Q: The target is Group-specific protein from Bacillaceae, possibly one domain of it. The binder is a nanobody, and residues are numbered sequentially along each chain.
Target sequence: MFDLEALKEMRRQADEISYACMSRQFFRDEKSLKQALDHICRTLGMFTDMEIKKLKGENIPYDPQSYMRGRMSLAYNAVMNSQEDDQYPA
Starting nanobody sequence: QVQLQESGGGLVQAGSSLRLACAATGSTENIFIMGWYRQAPGKQRGMVAIISRNGHAKYADSVKGRFTISRDNAKNTVYLQMNSLKPEDTATYYCHAVVLTTRGFGPYAEEYWGQGTQVTVSS

The predicted pose of the binder on its target:
């Protein structure tokens, strides 16, 4: 279901997002923070729904790794790519 | 356990360019942010430019459009191209790195500083 390298990368992304959100000098855009928060909450929602179904003995009919990786990548990009002035060439 | 070594400072005329480099050695695999700060006599050390592991850069307003930060992850080196230098850019420039380590409950940040390189811009 989950492979080790996917889990390591999602953990690294979460750590980097967490640091960047608290850094005054790196990240200030409210819209990007809201987008990242939404994606992170949806990632947690998928994980928790998966664990609830496992505890109930229910099947997991979707691909939780692929969904969570996609959401984490969107959150990461929202935090890292959306600082407009920092993205423009000099 | 990261060591930072700056190079490229010097004395130049206003309007000139300089390129600073900072090489990181040691336990470099977890460096998230590298960047440049500067401090002029009687002033606080301030951010000039920072760049994340994936290449996203942020600049102080006073240098936007004149300075460009770049990062070579294979060499663990960050560069600051400084164009259209002004006397106000005169300062000691320090390389800075933020290393993130994972400790069960969340990231822990460690900051490392270089010894500084002097940039002097004469009119």
């Amino acid at each position: 279901m989950f492979d080790l390298e996917a889990l390591k990368e999602m953990r690294r992304q979460a750590d980097e997002i967490s640091y960047a959100c608290m850094s005054r000098q790196f990240f200030r855009d409210e819209k990007s923070l809201k987008q990242a928060l939404d994606h992170i909450c949806r990632t947690l929602g998928m994980f928790t729904d998966m664990e609830i179904k496992k505890l109930k003995g229910e099947n997991i009919p979707y691909d939780p790794q692929s969904y969570m990786r996609g959401r984490m990548s969107l959150a990461y990009n929202a935090v890292m790519n959306s600082q407009e002035d920092d993205q423009y060439p000099a | 356990q990261v060591q930072l070594q700056e190079s490229g400072g010097g004395l130049v005329q206003a309007g000139s360019s300089l390129r600073l480099a900072c090489a990181a050695t040691g336990s470099t695999e977890n460096i998230f942010i590298m960047g440049w700060y500067r401090q002029a006599p009687g002033k606080q050390r301030g951010m000039v430019a920072i760049i994340s592991r994936n290449g996203h850069a942020k600049y102080a307003d006073s240098v936007k459009g004149r300075f460009t930060i770049s990062r070579d992850n294979a060499k663990n080196t960050v560069y600051l191209q400084m164009n259209s230098l002004k006397p106000e850019d005169t300062a000691t420039y320090y390389c800075h790195a933020v290393v993130l380590t994972t400790r069960g409950f969340g990231p822990y940040a460690e900051e490392y500083w270089g010894q500084g390189t002097q940039v002097t811009v004469s009119s």
The labels for better and worse binding here rest on interface scores from computed structures; neither the structures nor the outcomes were measured. The first design makes two edits in CDR2: isoleucine 50 to threonine and asparagine 54 to isoleucine. In the starting design, Ile50 rests on the target's Gln25, and Asn54 on its Tyr76 and Met80. What is predicted?

A: The pair is predicted to impair binding, so the starting design remains the incumbent. Neither new side chain is placed with confidence, so the contacts don't explain the result. One possible reason is that Ile54 gives up asparagine's polar group beside a tyrosine.

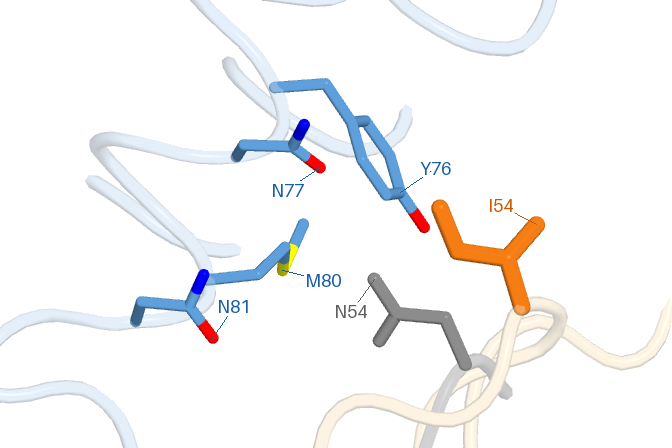
Asparagine 54 (gray) to isoleucine (orange), with the target's Tyr76, Asn77, Met80 and Asn81 in blue. Here and below, any dashes link polar atoms that lie close in one sampled model; only those that persist from model to model count as bonds in the text.

Q: The next design edits CDR3: proline 107 to leucine and alanine 109 to phenylalanine. Pro107 touches the target's Asp15 and Ser18, while Ala109 lies against its Tyr19.

A: The calculation disfavors this design, and the incumbent stands. The model can't settle where Leu107 or Phe109 goes. Both replacements are larger, so crowding is a plausible cause, though the two edits can't be separated.

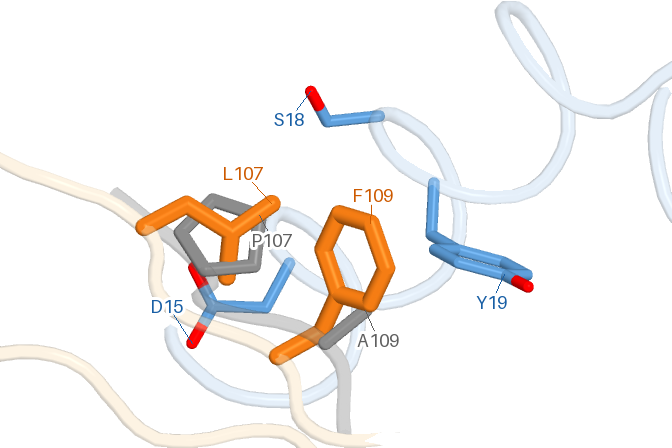
Proline 107 to leucine and alanine 109 to phenylalanine, near the target's Asp15, Ser18 and Tyr19.

Q: Now alanine 57 to asparagine in CDR2, with leucine 100 to methionine in CDR3. Ala57 has no steady contact with the target; Leu100 sits on its Glu16 and Tyr19.

A: Predicted binding is unchanged, and the edits are not carried forward. Asn57 still finds no steady partner. Met100 keeps Tyr19 but trades Glu16 for Asp15, and the binder's Asn54 loses its contact with Tyr76. Methionine is about as greasy as leucine, which may be why so little changes.

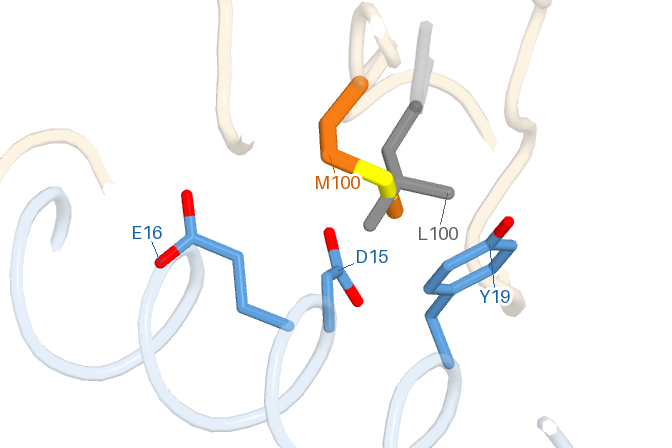
Leucine 100 to methionine, with the target's Asp15, Glu16 and Tyr19.

Q: Two CDR3 edits follow: leucine 100 to valine and threonine 102 to histidine. Leu100 is still on the target's Glu16 and Tyr19. Thr102 touches Arg11 and hydrogen-bonds to Asp15.

A: This design is predicted to be advantageous and becomes the incumbent. Val100 touches Asp15 and Tyr19. His102 keeps both the contact with Arg11 and the hydrogen bond to Asp15, and now also rests against Asp15. The binder's Phe32 gains a contact with Ala20. Histidine's larger polar ring probably covers more of this charged patch, but the edits were made together and share the credit.

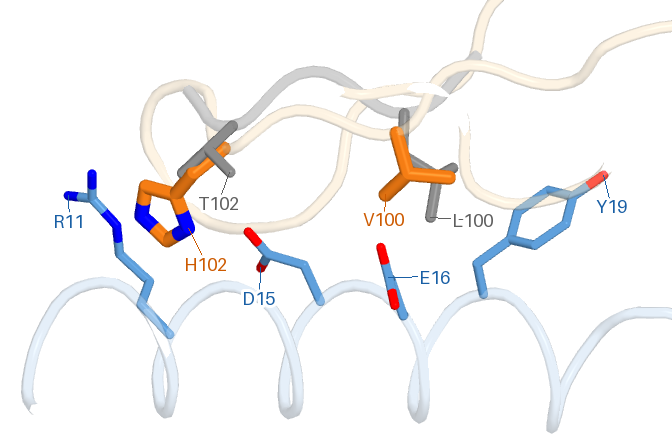
Leucine 100 to valine and threonine 102 to histidine, with the target's Arg11, Asp15, Glu16 and Tyr19.

Q: From that incumbent, phenylalanine 32 in CDR1 goes to tyrosine and glycine 106 in CDR3 to tyrosine. Phe32 lies among the target's Glu16, Tyr19, Ala20 and Met80; Gly106 only grazes Asp15.

A: The pair is predicted to be strongly damaging, and the incumbent is kept. Neither tyrosine has a reliable position, so no contact accounts for the drop. Swapping glycine for a bulky ring may disturb the loop, and the hydroxyl added at position 32 could also matter.

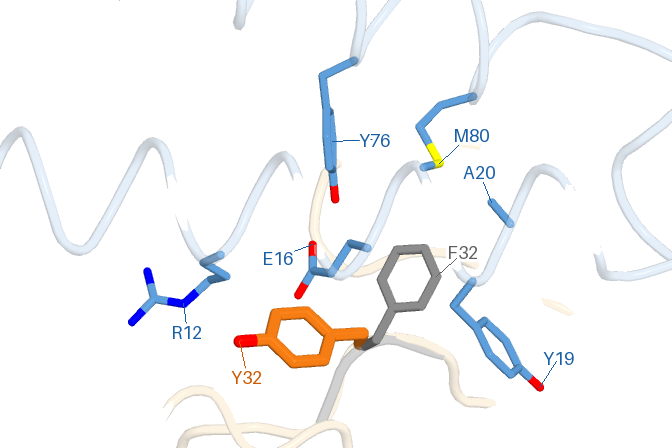
Phenylalanine 32 to tyrosine, laid onto the earlier design's pose, with the target's Arg12, Glu16, Tyr19, Ala20, Tyr76 and Met80.

Q: The next design changes glycine 106 to histidine and alanine 109 to tyrosine, both in CDR3. Gly106 has its slight contact with the target's Asp15, and Ala109 rests on Tyr19.

A: Predicted binding is sharply reduced, and the incumbent stays. Again the new side chains can't be placed with confidence. Both are much bigger than what they replace, so a shortage of space is a reasonable guess.

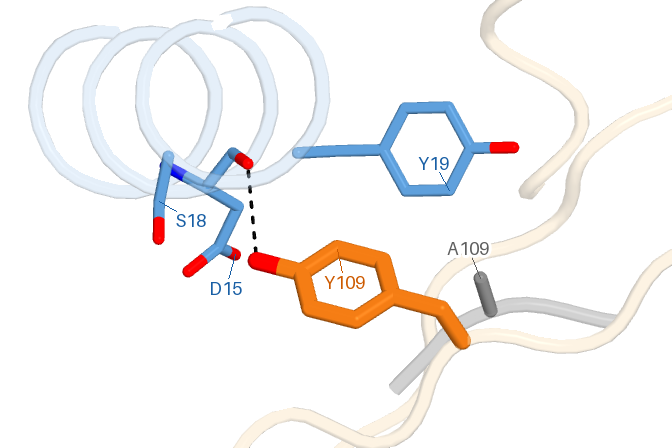
Alanine 109 to tyrosine, with the target's Asp15, Ser18 and Tyr19.

Q: Two CDR2 edits come next: serine 52 to isoleucine and alanine 57 to threonine. Ser52 has only a faint contact with the target's Met80, and Ala57 has no steady one.

A: The calculation favors this design, which becomes the incumbent. Ile52 lies against Phe26 and Met80, while Thr57 just reaches Glu84. Elsewhere on the binder, Arg53 and Val100 each gain contact with Glu16, and Asn54 hydrogen-bonds to Asn77; Ile50 loses Phe26 and His56 loses Met80. A greasy side chain facing two greasy target residues is the likeliest source of the gain, though Thr57 was not tested apart from it.

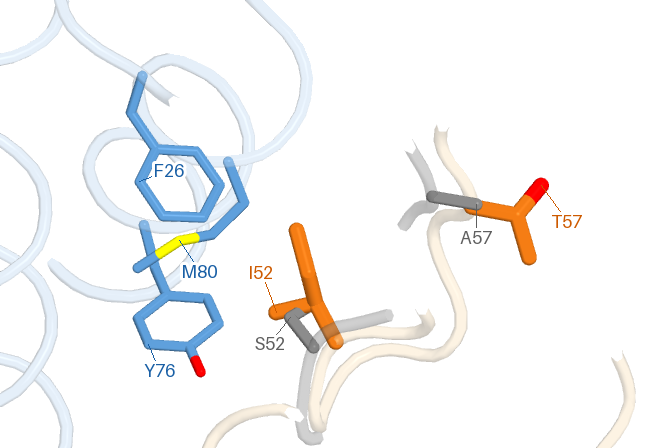
Serine 52 to isoleucine and alanine 57 to threonine, with the target's Phe26, Tyr76 and Met80.

Q: Now glycine 106 to leucine and glutamate 111 to arginine, both in CDR3. Gly106 touches the target's Asp15 lightly, as Glu111 does Tyr19.

A: The design is predicted to be deleterious, so the incumbent holds. Leu106 has no steady contact. Arg111 hydrogen-bonds to Tyr19, and the whole pose shifts: the backbones of the binder's Glu29 and Ile31 hydrogen-bond to Arg12, and Arg53 forms a salt bridge with Glu9. These contacts look like gains, so they don't explain the poorer result.

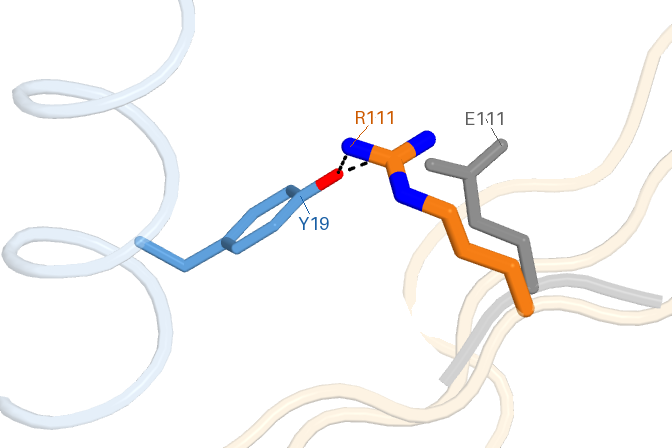
Glutamate 111 to arginine, with the target's Tyr19.

Q: In CDR3, histidine 102 goes to phenylalanine and alanine 109 to proline. His102 touches the target's Arg11 and Asp15 and hydrogen-bonds to Asp15; Ala109 sits on Tyr19.

A: This is predicted to impair binding badly, and the incumbent remains. Phe102 still touches Arg11 and Asp15 but has no hydrogen bond. Pro109 stays on Tyr19, and the binder's Tyr37 loses its hydrogen bond to Gln25. Losing a polar partner for Asp15 probably hurts, though proline's rigidity may contribute.

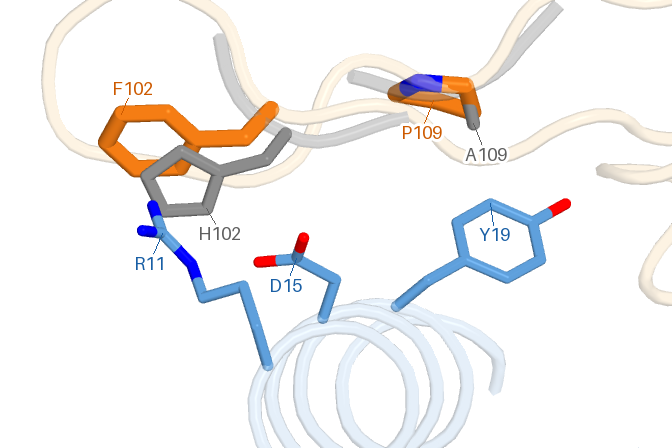
Histidine 102 to phenylalanine and alanine 109 to proline, with the target's Arg11, Asp15 and Tyr19.

Q: Next, isoleucine 50 in CDR2 goes to tyrosine and valine 98 in CDR3 to alanine. Ile50 now has no steady target contact; Val98 lies against the target's Tyr19.

A: Predicted binding is reduced, and neither edit is kept. Tyr50 gains a hydrogen bond to the backbone of Gln25, but Ala98 only skims Tyr19. The pose shifts, and the binder's Asn54 loses its hydrogen bond to Asn77. Alanine's smaller greasy surface could be part of the cause.

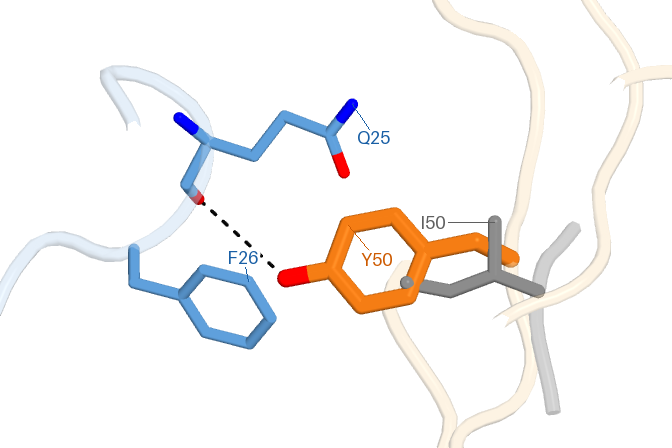
Isoleucine 50 to tyrosine, with the target's Gln25 and Phe26.

Q: Here phenylalanine 32 in CDR1 becomes histidine and lysine 58 in CDR2 becomes arginine. Phe32 touches the target's Glu16, Tyr19, Ala20, Phe26 and Met80; Lys58 touches Phe26 and Gln83.

A: The calculation disfavors the pair, and the incumbent stays. His32 hydrogen-bonds to Glu16 but no longer reaches Ala20 or Phe26. Arg58 hydrogen-bonds to the backbone of Ser82 and Glu84, yet sits near the like-charged Arg28. The binder's Tyr37 also loses its hydrogen bond to Gln25. The new polar contacts seem not to repay the lost greasy ones.

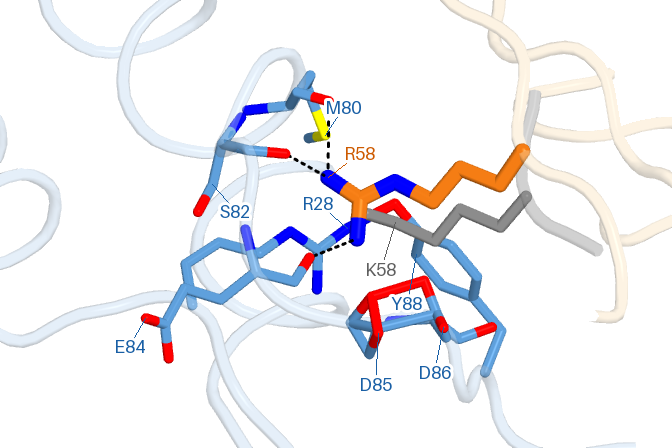
Lysine 58 to arginine, with the target's Arg28, Met80, Ser82, Glu84, Asp85, Asp86 and Tyr88.

Q: Two neighbors in CDR2 change: isoleucine 52 to leucine and arginine 53 to aspartate. Ile52 covers the target's Phe26 and Met80. Arg53 forms a salt bridge with Glu16 and also touches Arg12, a like charge.

A: The design is predicted to be highly damaging and is dropped. Neither new side chain is placed with confidence. Aspartate reverses the charge that pairs with Glu16, so repulsion is a likely factor; the effect of Leu52 can't be isolated.

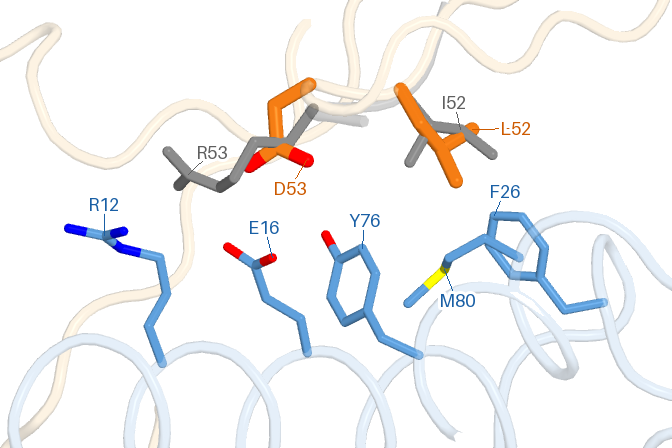
Isoleucine 52 to leucine and arginine 53 to aspartate, laid onto the earlier design's pose, with the target's Arg12, Glu16, Phe26, Tyr76 and Met80.

Q: Also in CDR2, isoleucine 50 to valine and lysine 58 to threonine. Ile50 has no steady target contact; Lys58 rests on the target's Phe26 and Gln83.

A: Predicted binding falls by a large margin, leaving the incumbent in place. Val50 remains without a steady contact, and Thr58 only brushes Glu84. In a shifted pose, the binder's His102 gains Arg12, but Asn54 loses its hydrogen bond to Asn77 and Val100 loses Glu16. Threonine is shorter and uncharged, which may explain why lysine's contacts vanish.

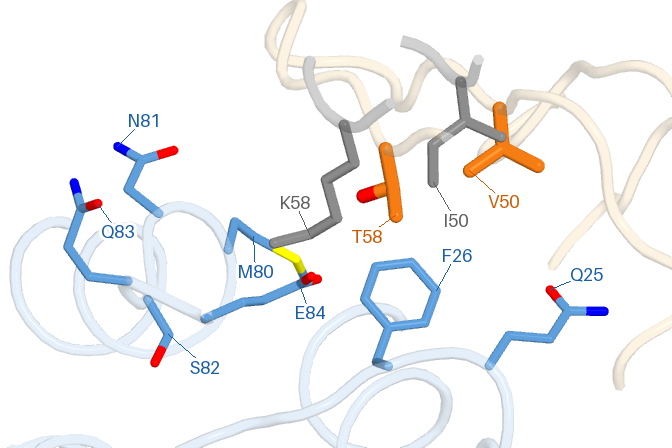
Isoleucine 50 to valine and lysine 58 to threonine, with the target's Gln25, Phe26, Met80, Asn81, Ser82, Gln83 and Glu84.

Q: Next come phenylalanine 32 to serine in CDR1 and arginine 53 to serine in CDR2. Phe32 touches the target's Glu16, Tyr19, Ala20, Phe26 and Met80; Arg53 pairs with Glu16 and lies beside Arg12.

A: This is predicted to be severely deleterious, and the incumbent stands. Ser32 keeps only Glu16, with a hydrogen bond, and Ser53 has slight contact with Glu16 and Tyr76. The binder's Ile33 gains Tyr19 and Ile50 gains Phe26, while Asn54 loses its hydrogen bond to Asn77. Serine supplies neither the ring nor the charge it replaces, a probable reason for the drop.

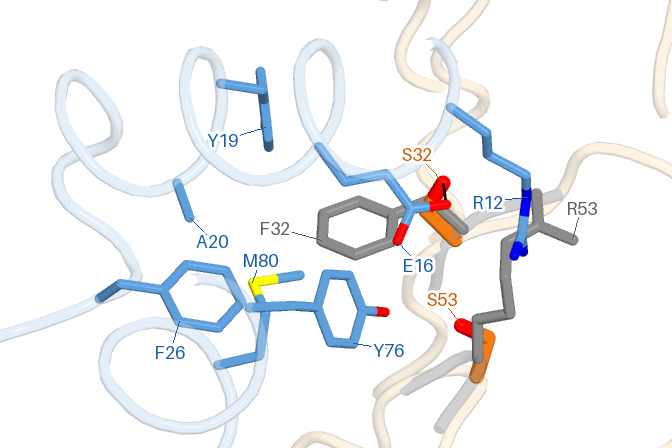
Phenylalanine 32 to serine and arginine 53 to serine, with the target's Arg12, Glu16, Tyr19, Ala20, Phe26, Tyr76 and Met80.

Q: The following design takes asparagine 30 in CDR1 to tyrosine and histidine 56 in CDR2 to valine. Asn30 has no steady target contact. His56 hydrogen-bonds to the target's Asn81 and touches Asn81 and Glu84.

A: The design is predicted to improve binding and becomes the incumbent. Tyr30 lies on Arg12, and Val56 on Met80 and Asn81. The backbones of the binder's Glu29 and Ile31 hydrogen-bond to Arg12, and Arg53 adds a salt bridge with Glu9, though Asn54 loses its hydrogen bond to Asn77. Valine's greasy match to Met80 and tyrosine's added surface may both help; the pair was not split.

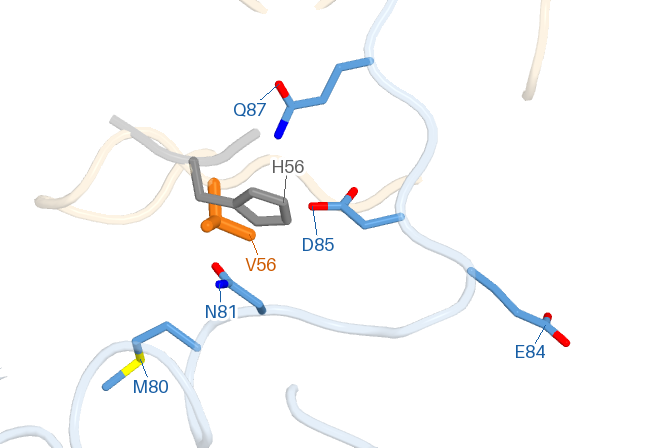
Histidine 56 to valine, with the target's Met80, Asn81, Glu84, Asp85 and Gln87.

Q: From there, arginine 53 in CDR2 goes to leucine and threonine 101 in CDR3 to arginine. Arg53 now has salt bridges with the target's Glu9 and Glu16 and lies beside Arg12; Thr101 scarcely meets Asp15.

A: Predicted binding is greatly reduced, and the incumbent is retained. Neither replacement settles into a reliable position. Leucine has no charge to offer the two glutamates, which probably matters, but the part played by Arg101 is unknown.

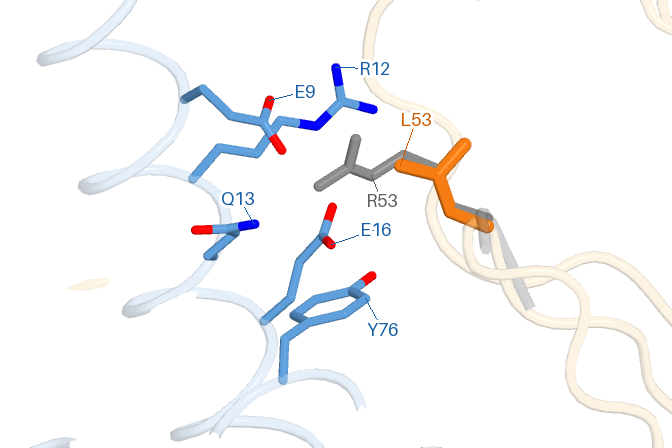
Arginine 53 to leucine, laid onto the earlier design's pose, with the target's Glu9, Arg12, Gln13, Glu16 and Tyr76.

Q: In CDR3, histidine 102 and proline 107 both become tyrosine. His102 touches the target's Arg11 and Asp15, with a hydrogen bond to Asp15; Pro107 also touches Asp15.

A: The pair is predicted to be detrimental, and the incumbent is unchanged. Tyr102 keeps Arg11 but loses Asp15 altogether. Tyr107 gains Ser18 and Tyr19, with a hydrogen bond to the backbone of Tyr19, and the backbone of the binder's Gly106 hydrogen-bonds to Arg11. Val56 loses Asn81. The lost polar contact with Asp15 may outweigh these gains.

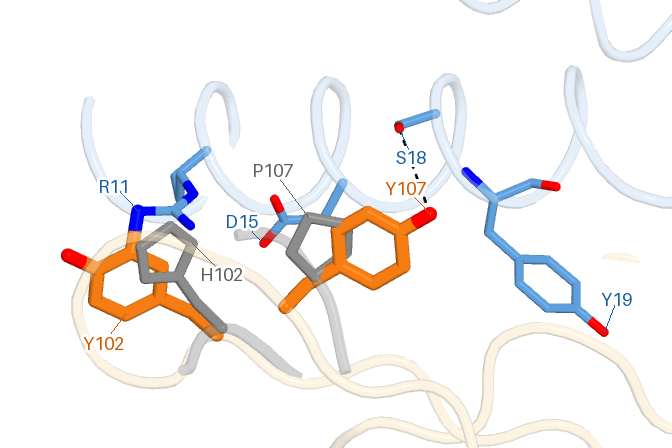
Histidine 102 to tyrosine and proline 107 to tyrosine, with the target's Arg11, Asp15, Ser18 and Tyr19.

Q: Two valines become threonine: valine 56 in CDR2, which lies on the target's Met80 and Asn81, and valine 98 in CDR3, which lies on Tyr19.

A: The change is predicted to be neutral, so the incumbent stays as it was. Thr56 exchanges its greasy contacts for a hydrogen bond to Asn81, and Thr98 remains on Tyr19. The binder's Asn54 regains its hydrogen bond to Asn77 and Lys58 gains one to the backbone of Ser82, while Tyr37 loses its own to Gln25. Threonine is close to valine in size, so gains and losses may roughly cancel.

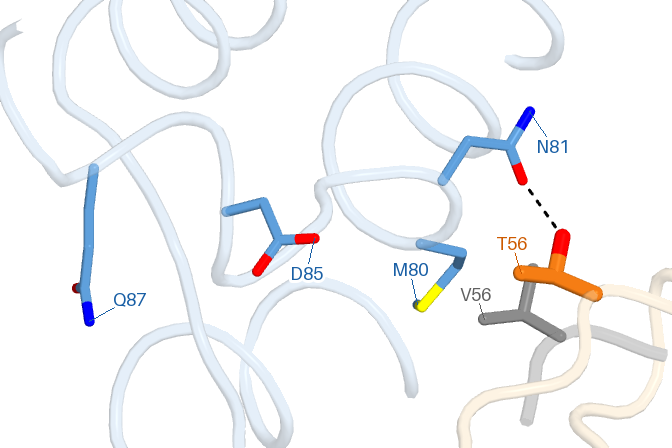
Valine 56 to threonine, with the target's Met80, Asn81, Asp85 and Gln87.

Q: Which design is the best overall?

A: It is the one that introduced Tyr30 and Val56. It also carries Ile52, Thr57, Val100 and His102, and is predicted to bind far better than the start. Its modelled interface is only moderately confident, and whether it really binds is unknown.
Final nanobody sequence: QVQLQESGGGLVQAGSSLRLACAATGSTEYIFIMGWYRQAPGKQRGMVAIIIRNGVTKYADSVKGRFTISRDNAKNTVYLQMNSLKPEDTATYYCHAVVVTHRGFGPYAEEYWGQGTQVTVSS

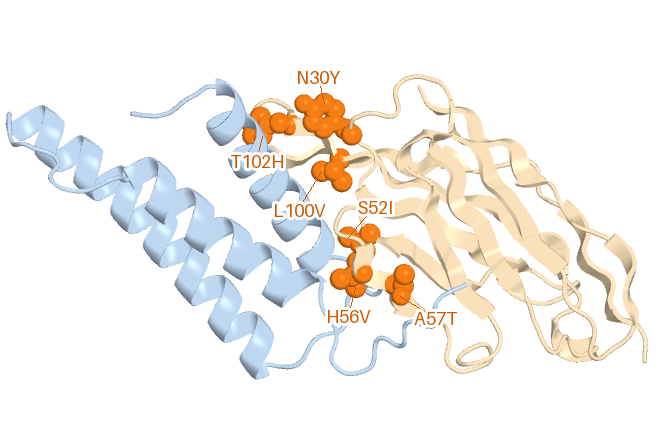
The whole final complex, with the target in pale blue, the binder in pale orange and the side chains that differ from the start as orange spheres.

Q: What does this target want from a binder?

A: The predictions favor a greasy center with charged and polar contacts around it. Phe32 sits at that center, among the target's Glu16, Tyr19, Ala20, Phe26 and Met80; designs with tyrosine, histidine or serine there all fare worse, though always alongside a second edit. Ile52 adds greasy cover over Phe26 and Met80. Positions 56, 98 and 100 suit modest side chains: valine works at each, threonine is tolerated at 56 and 98, and methionine was neutral in place of leucine at 100.

Around this center, the predictions favor a positive charge at 53, facing Glu9 and Glu16. Aspartate, serine and leucine there all come with large losses, again in paired edits. Lysine is the best residue tried at 58, and histidine at 102, where it touches Arg11 and hydrogen-bonds to Asp15; phenylalanine and tyrosine lose that bond. Tyr30 against Arg12 looks useful, but it arrived together with Val56.

What to avoid is mostly bulk in CDR3. Every design that enlarges Gly106 or replaces Ala109 does worse, as do both that replace Pro107, though none of these edits was tested alone. Extra hydrogen bonds are not a reliable guide either: several designs gain them and are still predicted to bind less well. The safest reading is to keep the greasy center and the charge pairing intact, and to test paired edits separately before crediting either one.